# Designing a minibinder against a bacterial type 11 methyltransferase

The target is a bacterial type 11 methyltransferase, or possibly one domain of it. The site is mostly helical, with exposed hydrophobic side chains, acidic residues at one end and strands beside the other.

Target sequence: MIPLEQHQLEIQKNLRAWKAKPLLQQIYAGFYQQIIALIDRQMPGRIIEIGSGIGNLKQHLPEAISTDLFANPWLDIVCDGYDLPFKNESLSHLVLFDVFHHLEAPNAFLAKAKRVLKPNGRLILFEPFISWSSHPVYGLLHHEPVALNERINFDHSFPPPRDYYAAQGNATRLFFRKETPSWPEQWNVFHAQAFSSFGYLLSGGYSKPALYPASCFEFTELLDGALSHWPRLFGGRCLVGLSPR

The binder has 67 residues and meets the site with two helices and their connecting loop.

Starting sequence: MKIIKKIVDIIFKILILLHLKGYFGNDDIRDPYKKKDFKTKIKEFLKDYKRFFKKYKKIMKKLDELE

Predicted structure:
Amino acid sequence: MIPLEQHQLEIQKNLRAWKAKPLLQQIYAGFYQQIIALIDRQMPGRIIEIGSGIGNLKQHLPEAISTDLFANPWLDIVCDGYDLPFKNESLSHLVLFDVFHHLEAPNAFLAKAKRVLKPNGRLILFEPFISWSSHPVYGLLHHEPVALNERINFDHSFPPPRDYYAAQGNATRLFFRKETPSWPEQWNVFHAQAFSSFGYLLSGGYSKPALYPASCFEFTELLDGALSHWPRLFGGRCLVGLSPR
Amino acid sequence: MKIIKKIVDIIFKILILLHLKGYFGNDDIRDPYKKKDFKTKIKEFLKDYKRFFKKYKKIMKKLDELE
């Protein structure tokens, strides 16, 4: 399948699931609020979302400029994360929601992100977190690979081909297991939070039906709140905030 | 409904104890880049307890209405 065709099929599938599944909207509203909490809305500069997909963050953060690799009517800009069409030190924030694990060359992306961010700017990543409990769920019930043992390309200068790539464990490996040696010299981590998200994991996300009724969502939030104290055992999502060093 | 309410009450108490153990017995797992002082832990626990107790009361009220 050509990458554009695969991307657009996934977008249409996600739009249908989003509209049909109010539970998913509740879950993602919570995720968006966590991202927005790391945004300094008084900071001058532009807020850019990379890989906006169906564009739901913009409903909660209207000033965000939405972008993706391929055009859709709700997107503001078509752009590639490895070739950011912005001036040096012009952006206040870059936001990647479920996008970082698609970046085959994370150090190449991080170098590009540092170029375009203001010195006080922020890079915000919201990603899968691979824990003892979430590993089987991501590995068996989600269509994207976890890839914890796959080699990560740490080359700063080589952008990958535009083939489909997914490694759901990459944010876990880079920022919580600290498996890459070179990014810490260029970035300060001002926020790193792994948390339990069984409410999300058991919801089936965009691809599967929920395993619990929407009336139980508040209970899943109570459970996840308590289990979030042990992210190595129970973590399912993570939020990472980076600023240029 | 009486049995269900007792089960919910027990679960609520267990979750509060897990929060206590998490905030005060589990120092460094949640954020590998920061360590929080005792005062901050108390503030965060009280904030979580308040939100948690409000949800508990809402659940128990719904169960009362089903009787």
């Amino acid at each position: 399948m050509i990458p554009l065709e695969q991307h657009q099929l996934e977008i249409q599938k996600n739009l249908r699931a989003w509209k049909a599944k109010p539970l998913l909207q509740q879950i993602y509203a919570g995720f968006y609020q966590q991202i927005i909490a790391l945004i300094d809305r008084q900071m001058p500069g532009r807020i850019i979302e990379i890989g906006s997909g169906i564009g739901n963050l913009k409903q909660h953060l209207p000033e965000a400029i939405s972008t993706d690799l391929f055009a859709n009517p709700w997107l503001d800009i078509v752009c590639d994360g490895y070739d950011l069409p912005f001036k040096n030190e012009s952006l206040s924030h870059l936001v990647l929601f479920d996008v970082f694990h698609h970046l085959e060359a994370p150090n190449a992306f991080l170098a590009k992100a540092k170029r375009v961010l203001k010195p006080n700017g922020r890079l915000i990543l919201f990603e899968p977190f691979i824990s003892w409990s979430s590993h089987p769920v991501y590995g068996l019930l989600h269509h994207e690979p976890v890839a914890l043992n796959e080699r990560i390309n740490f080359d700063h200068s080589f952008p990958p081909p535009r083939d489909y790539y997914a490694a759901q464990g990459n944010a876990t490996r880079l920022f919580f297991r600290k498996e890459t040696p070179s990014w810490p010299e260029q970035w300060n981590v001002f926020h790193a939070q792994a948390f339990s998200s069984f409410g999300y994991l058991l919801s089936g996300g965009y691809s599967k039906p929920a395993l619990y009724p929407a009336s139980c969502f508040e209970f899943t939030e109570l459970l996840d709140g308590a289990l979030s104290h042990w992210p190595r055992l129970f973590g399912g999502r993570c939020l990472v905030g980076l600023s240029p060093r | 409904m009486k049995i269900i309410k007792k089960i919910v009450d027990i679960i609520f108490k267990i979750l509060i104890l897990l929060h206590l153990k998490g905030y005060f017995g589990n120092d460094d797992i949640r954020d590998p880049y920061k360590k929080k002082d005792f005062k901050t832990k108390i503030k965060e626990f009280l904030k979580d307890y308040k939100r948690f107790f409000k949800k508990y009361k809402k659940i128990m009220k719904k169960l009362d209405e089903l009787e």

Every structure and effect on binding here is a computed best guess, and none has been measured. Each variant is made from, and compared with, the current lead, initially the starting design. All edits are in the binder, and residues numbered above 67 belong to the target.

1. R30T shortens a loop arginine that lies against the target's Ser228, His229 and Pro231 and hydrogen-bonds to His229. Once this edit is made, binding is expected to decrease. The model cannot place the variant reliably, perhaps because the loop in this design depends on the arginine's reach.

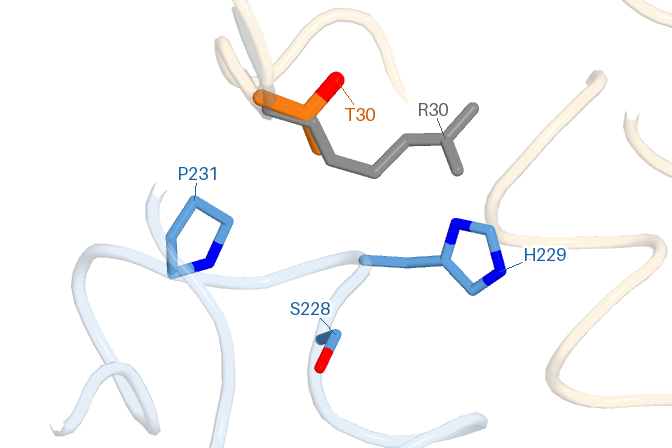
R30T near Ser228, His229 and Pro231, with the old side chain gray, the new one orange and target residues blue. Throughout, dashed lines are the polar contacts of just the one model drawn; the description keeps to bonds found in a majority of the models.

2. Y33E replaces a loop tyrosine that hydrogen-bonds to the backbone of Phe175 and touches Phe175, Lys178, Val189 and Ala192. If we introduce it, we should see much looser predicted binding. No dependable pose emerges. A charged carboxylate is probably a poor substitute for a ring in this largely nonpolar patch.

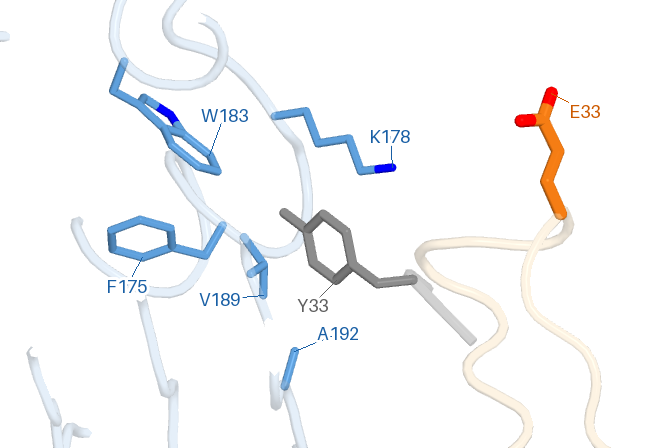
Y33E, laid onto the earlier pose, among target Phe175, Lys178, Val189 and Ala192.

3. H19S removes a first-helix histidine that rests on Gly225, Ala226 and His229 and hydrogen-bonds to the last. Provided serine is present, the binder's modelled hold loosens. Its placement becomes uncertain, and serine is presumably too short to supply the same packing and hydrogen bond.

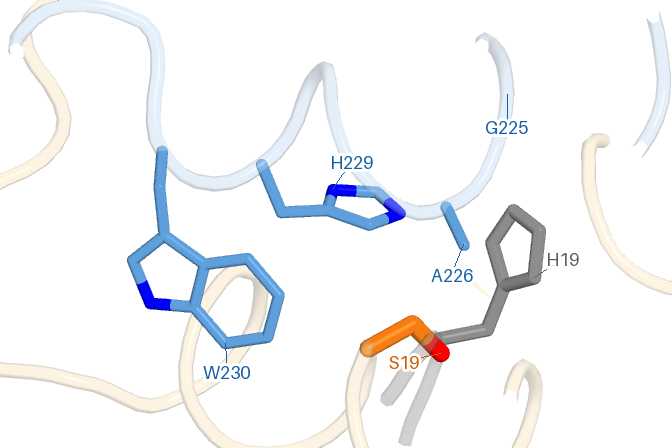
H19S beside target Gly225, Ala226, His229 and Trp230.

4. H19F exchanges the same histidine, the partner of His229, for a nonpolar ring. The computed change in binding is a large decrease, again without a reliable pose. Taken with the serine result, this suggests that the position needs histidine's particular combination of size and polarity.

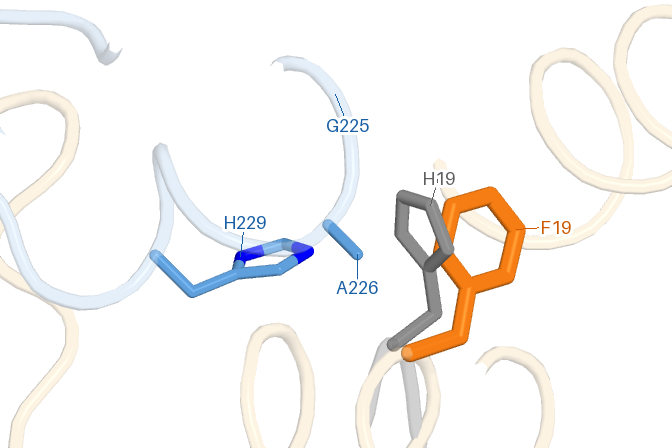
H19F, laid onto the earlier pose, beside target Gly225, Ala226 and His229.

5. N26M alters a loop asparagine with no consistent target contact. Here the call is that predicted binding is about flat, so the edit is left behind. Methionine reaches Trp230, while the binder's Leu18 picks up Ala226 and its Pro32 picks up Ala192. Extra contacts do not necessarily add up to a better design.

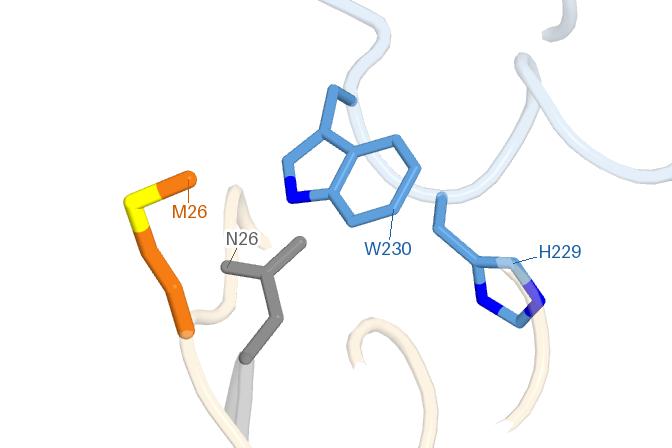
N26M near target His229 and Trp230.

6. D31A trims a loop aspartate that only grazes Ala192. With alanine there, the modelled complex seems far more loosely bound, and its geometry is uncertain. So slight a contact does not explain the loss. The aspartate may instead help to shape the binder's loop.

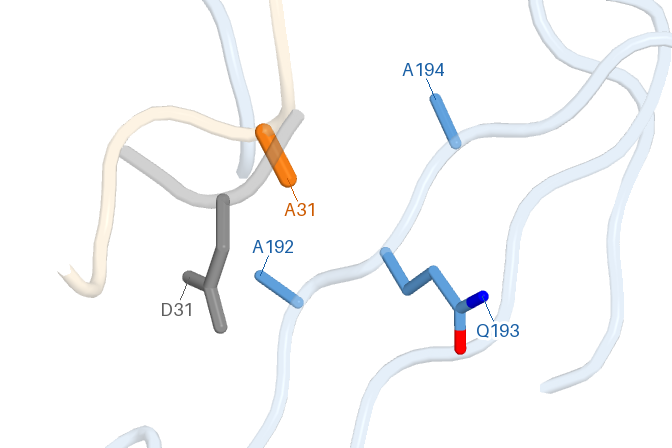
D31A alongside target Ala192, Gln193 and Ala194.

7. K55V replaces a second-helix lysine that forms a salt bridge with Glu221 and leans on Leu222. Once valine is in place, binding is expected to increase, and this variant becomes the current lead. Val55 sits against Glu218 and Leu222. Elsewhere the binder's Phe12 gains Leu222 and Leu18 gains Ala226, while Leu15 loses both. Compact nonpolar packing may be worth more here than a flexible salt bridge.

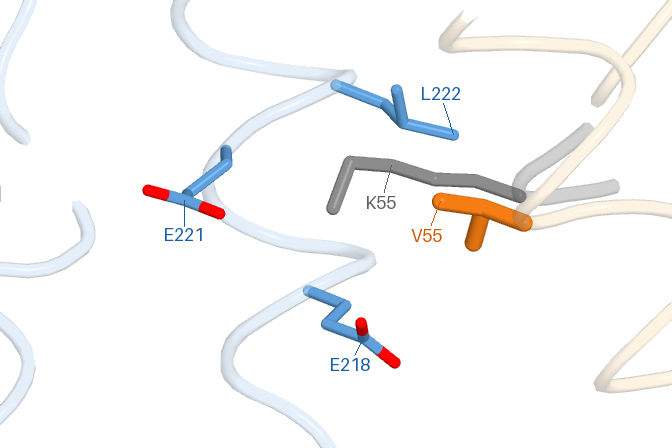
K55V facing target Glu218, Glu221 and Leu222.

8. L18A cuts back a first-helix leucine that touches Ala226 and Trp230. If we introduce it, predicted binding stays roughly steady, and the current lead keeps leucine. Alanine loses Ala226 but still meets Trp230, so the leucine's extra bulk seems to contribute little.

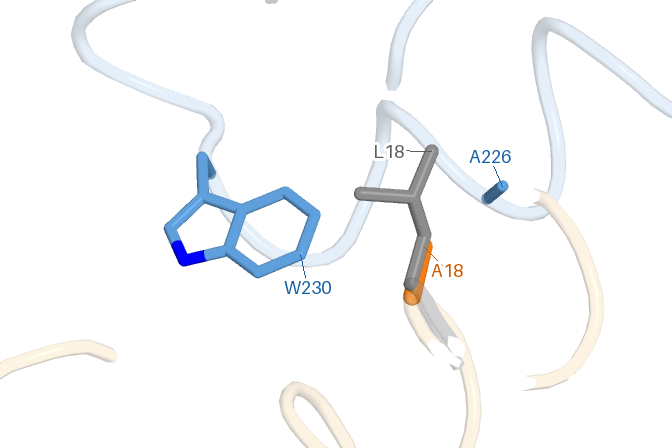
L18A next to target Ala226 and Trp230.

9. I11V and R30Q come together. Ile11, in the first helix, touches Phe219, while Arg30 hydrogen-bonds to His229 and the backbone of Ser228. Provided both edits are present, the binder's grip is predicted to hold about level, and neither is kept. Val11 retains Phe219, which Leu15 now also reaches, but Gln30 only brushes His229 and Arg232, and the loop loses packing against Phe175 and Phe176. The arginine looks dispensable here, although the edits could be offsetting each other.

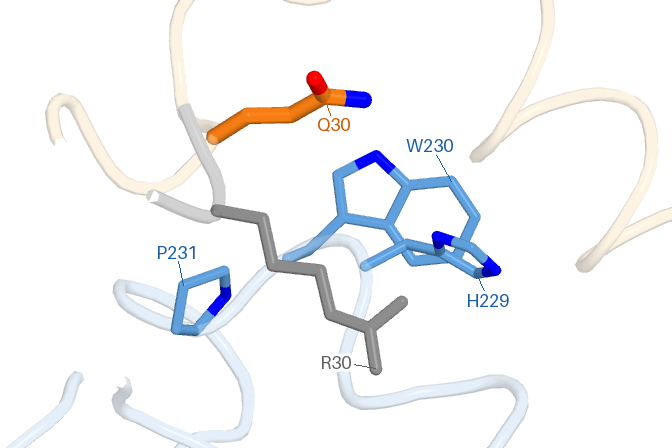
R30Q near target His229, Trp230 and Pro231, with the old binder laid onto the new pose.

10. G22S and R30W enlarge a first-helix glycine that just skims His229 and Trp230, and replace the arginine bonded to Ser228 and His229. The computed change is a steep decrease in binding. No trustworthy pose results. Either serine in a tight gap or a bulky indole in the loop could crowd the target, and their effects cannot be separated.

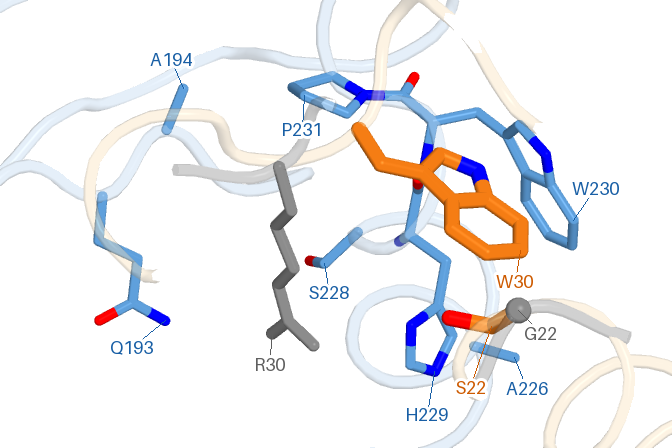
G22S and R30W, laid onto the earlier pose, around target Ser228, His229, Trp230 and Pro231.

11. K58R swaps a second-helix lysine that lies along Glu218 and pairs with its charge. The call is essentially flat predicted binding, so lysine stays. Arginine preserves the salt bridge, which suggests that either positive side chain will serve.

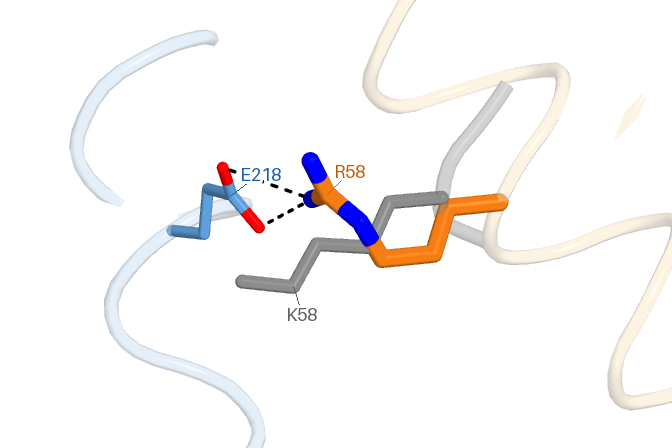
K58R opposite target Glu218.

12. K21I changes a first-helix lysine resting on Trp230. With isoleucine, the modelled complex seems more tightly bound, and the edit joins K55V in the current lead. The partner is still Trp230, so the contacts alone do not explain the gain. A branched hydrocarbon probably covers the indole better than a mobile, charged chain does.

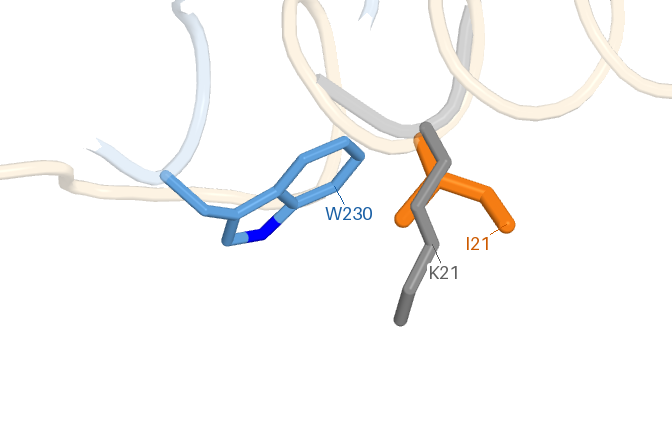
K21I against target Trp230.

13. L18W puts a large ring in place of the leucine touching Ala226 and Trp230. Once it is included, binding is expected to fall far below that of the current lead. Yet Trp18 keeps both partners and adds a hydrogen bond to the backbone of Ala226. The binder's Asn26 gains Trp230, but its Leu15 loses Leu223, hinting that the bulk disturbs the seating of the first helix.

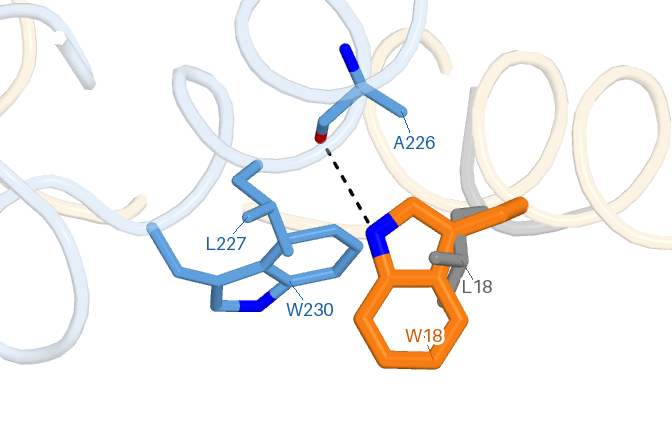
L18W among target Ala226, Leu227 and Trp230.

14. G22Y and Y23Q alter first-helix neighbours, the glycine skimming His229 and Trp230 and a tyrosine lying on His229. If we introduce the pair, we get much looser predicted binding. The binder has no settled placement. A ring at position 22 may clash, or the ring at 23 may be missed, or both.

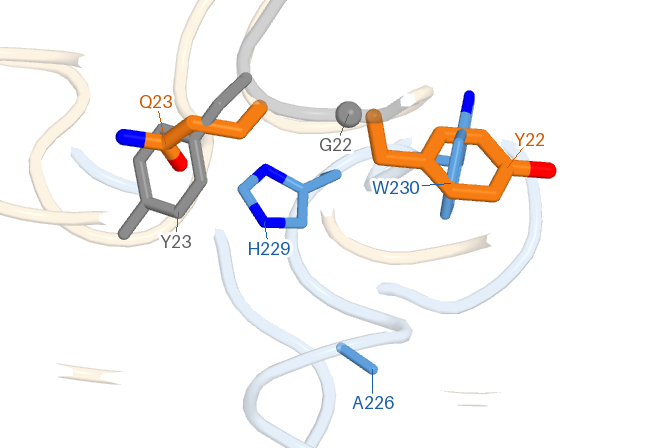
G22Y and Y23Q, laid onto the earlier pose, near target Ala226, His229 and Trp230.

15. R51P replaces a second-helix arginine that, in the current lead, forms a salt bridge with Glu221 and touches Leu222. Provided proline is present, the computed hold loosens greatly. Pro51 makes no lasting target contact, and the loop shifts: Ile29 gains Phe129 and Pro231, while Asn26 and Asp31 let go of His229 and Ala192, respectively. Besides removing the salt bridge, proline probably distorts the helix.

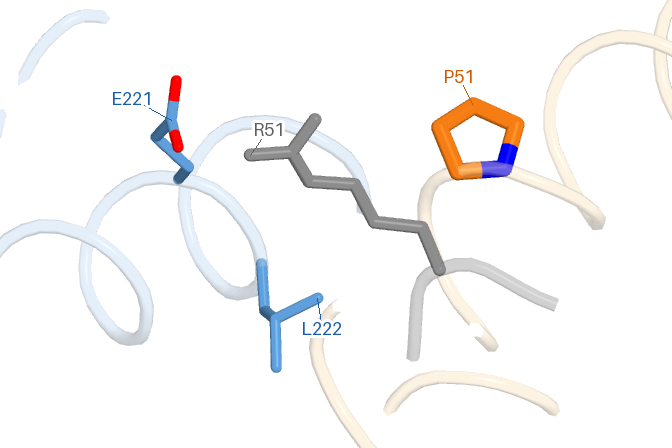
R51P beside target Glu221 and Leu222.

16. R30T is now made alongside Val55 and Ile21, where Arg30 touches Ser228, His229 and Pro231 without a hydrogen bond. The predicted change in binding is an increase, making this the current lead. Thr30 meets Trp230, and in the loop Asp31 trades Ala192 for Pro231, Pro32 trades Phe176 for Arg232, and Tyr33 gains Phe129. The same edit hurt the starting design. Perhaps better-anchored helices now let the loop resettle without the arginine.

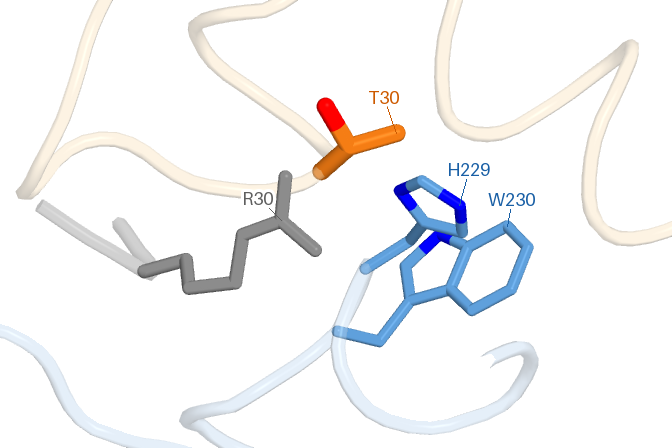
R30T near target His229 and Trp230, with the old binder laid onto the new pose.

17. F52I and F53K replace adjacent second-helix phenylalanines, the first touching Leu222 and the second making no regular target contact. The call is that predicted binding is up, and both edits enter the current lead. Ile52 keeps Leu222 and Lys53 stays clear of the target. The binder's Leu15 moves from Phe219 to Leu222, Thr30 moves from Trp230 to His229, and Asn26 reaches Trp230. The helices may seat better, but neither edit can be credited alone.

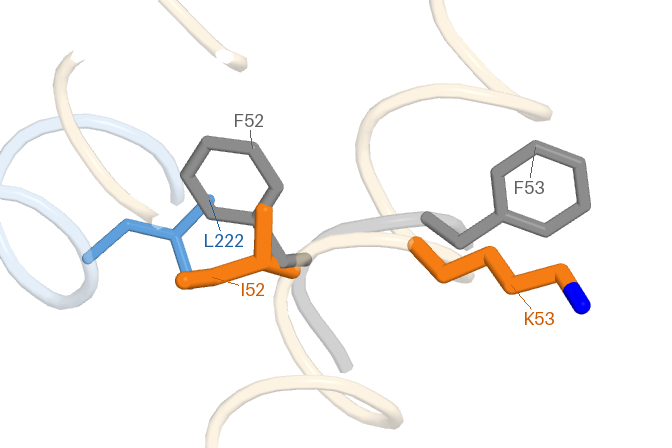
F52I and F53K with target Leu222.

18. I52V shortens the isoleucine lying against Leu222. With valine, the modelled complex seems about as tightly bound, and isoleucine stays. Val52 scarcely reaches Leu222, so close packing at this position appears to matter little.

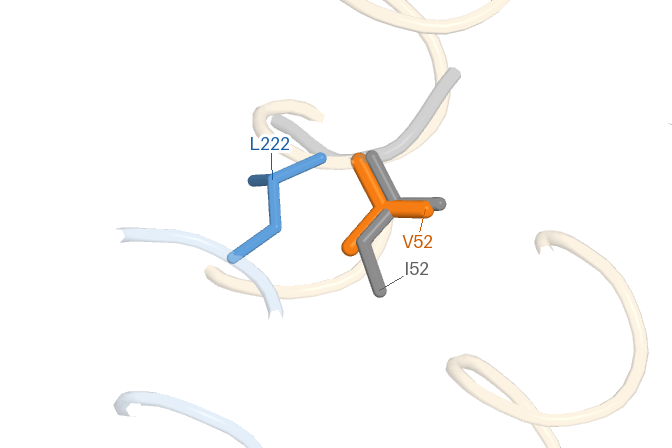
I52V next to target Leu222.

The best design overall is variant 17, which carries K21I, R30T, F52I, F53K and K55V. It is predicted to bind far better than the start, and its interface is modelled with confidence.

Final sequence: MKIIKKIVDIIFKILILLHLIGYFGNDDITDPYKKKDFKTKIKEFLKDYKRIKKVYKKIMKKLDELE

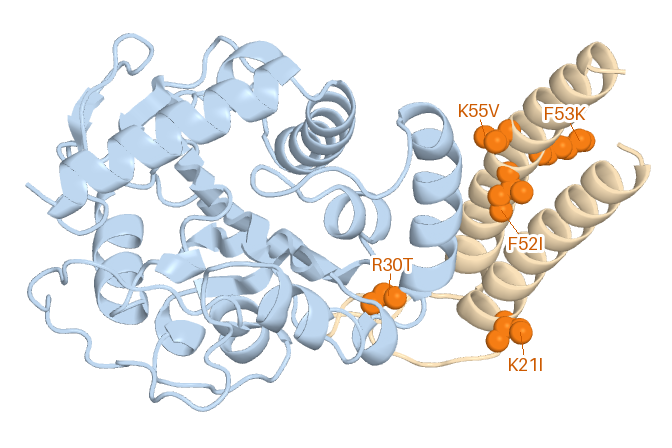
The final complex, with the target pale blue, the binder pale orange and side chains that differ from the start as orange spheres.

The predictions favor a binder that covers the target's hydrophobic stretch from Phe219 to Trp230 with nonpolar side chains. Ile11, Phe12, Leu15, Leu18 and Ile21 do this from the first helix, and Ile52 and Val55 from the second. At positions 21 and 55, a branched hydrocarbon is preferred to lysine. Positive side chains at binder positions 51 and 58 complement the target's Glu221 and Glu218.

The binder's more specific needs appear to be histidine at 19, bonded to His229, tyrosine at 33, bonded to the backbone of Phe175, and aspartate at 31, despite its modest contact. Threonine at 30 is favored only in the design that already carries Val55 and Ile21, so loop edits need judging in context. The predictions argue against tryptophan at 18, glutamate at 33 and proline at 51. Glycine is also the safer choice at 22, although larger residues were tried there only together with other edits.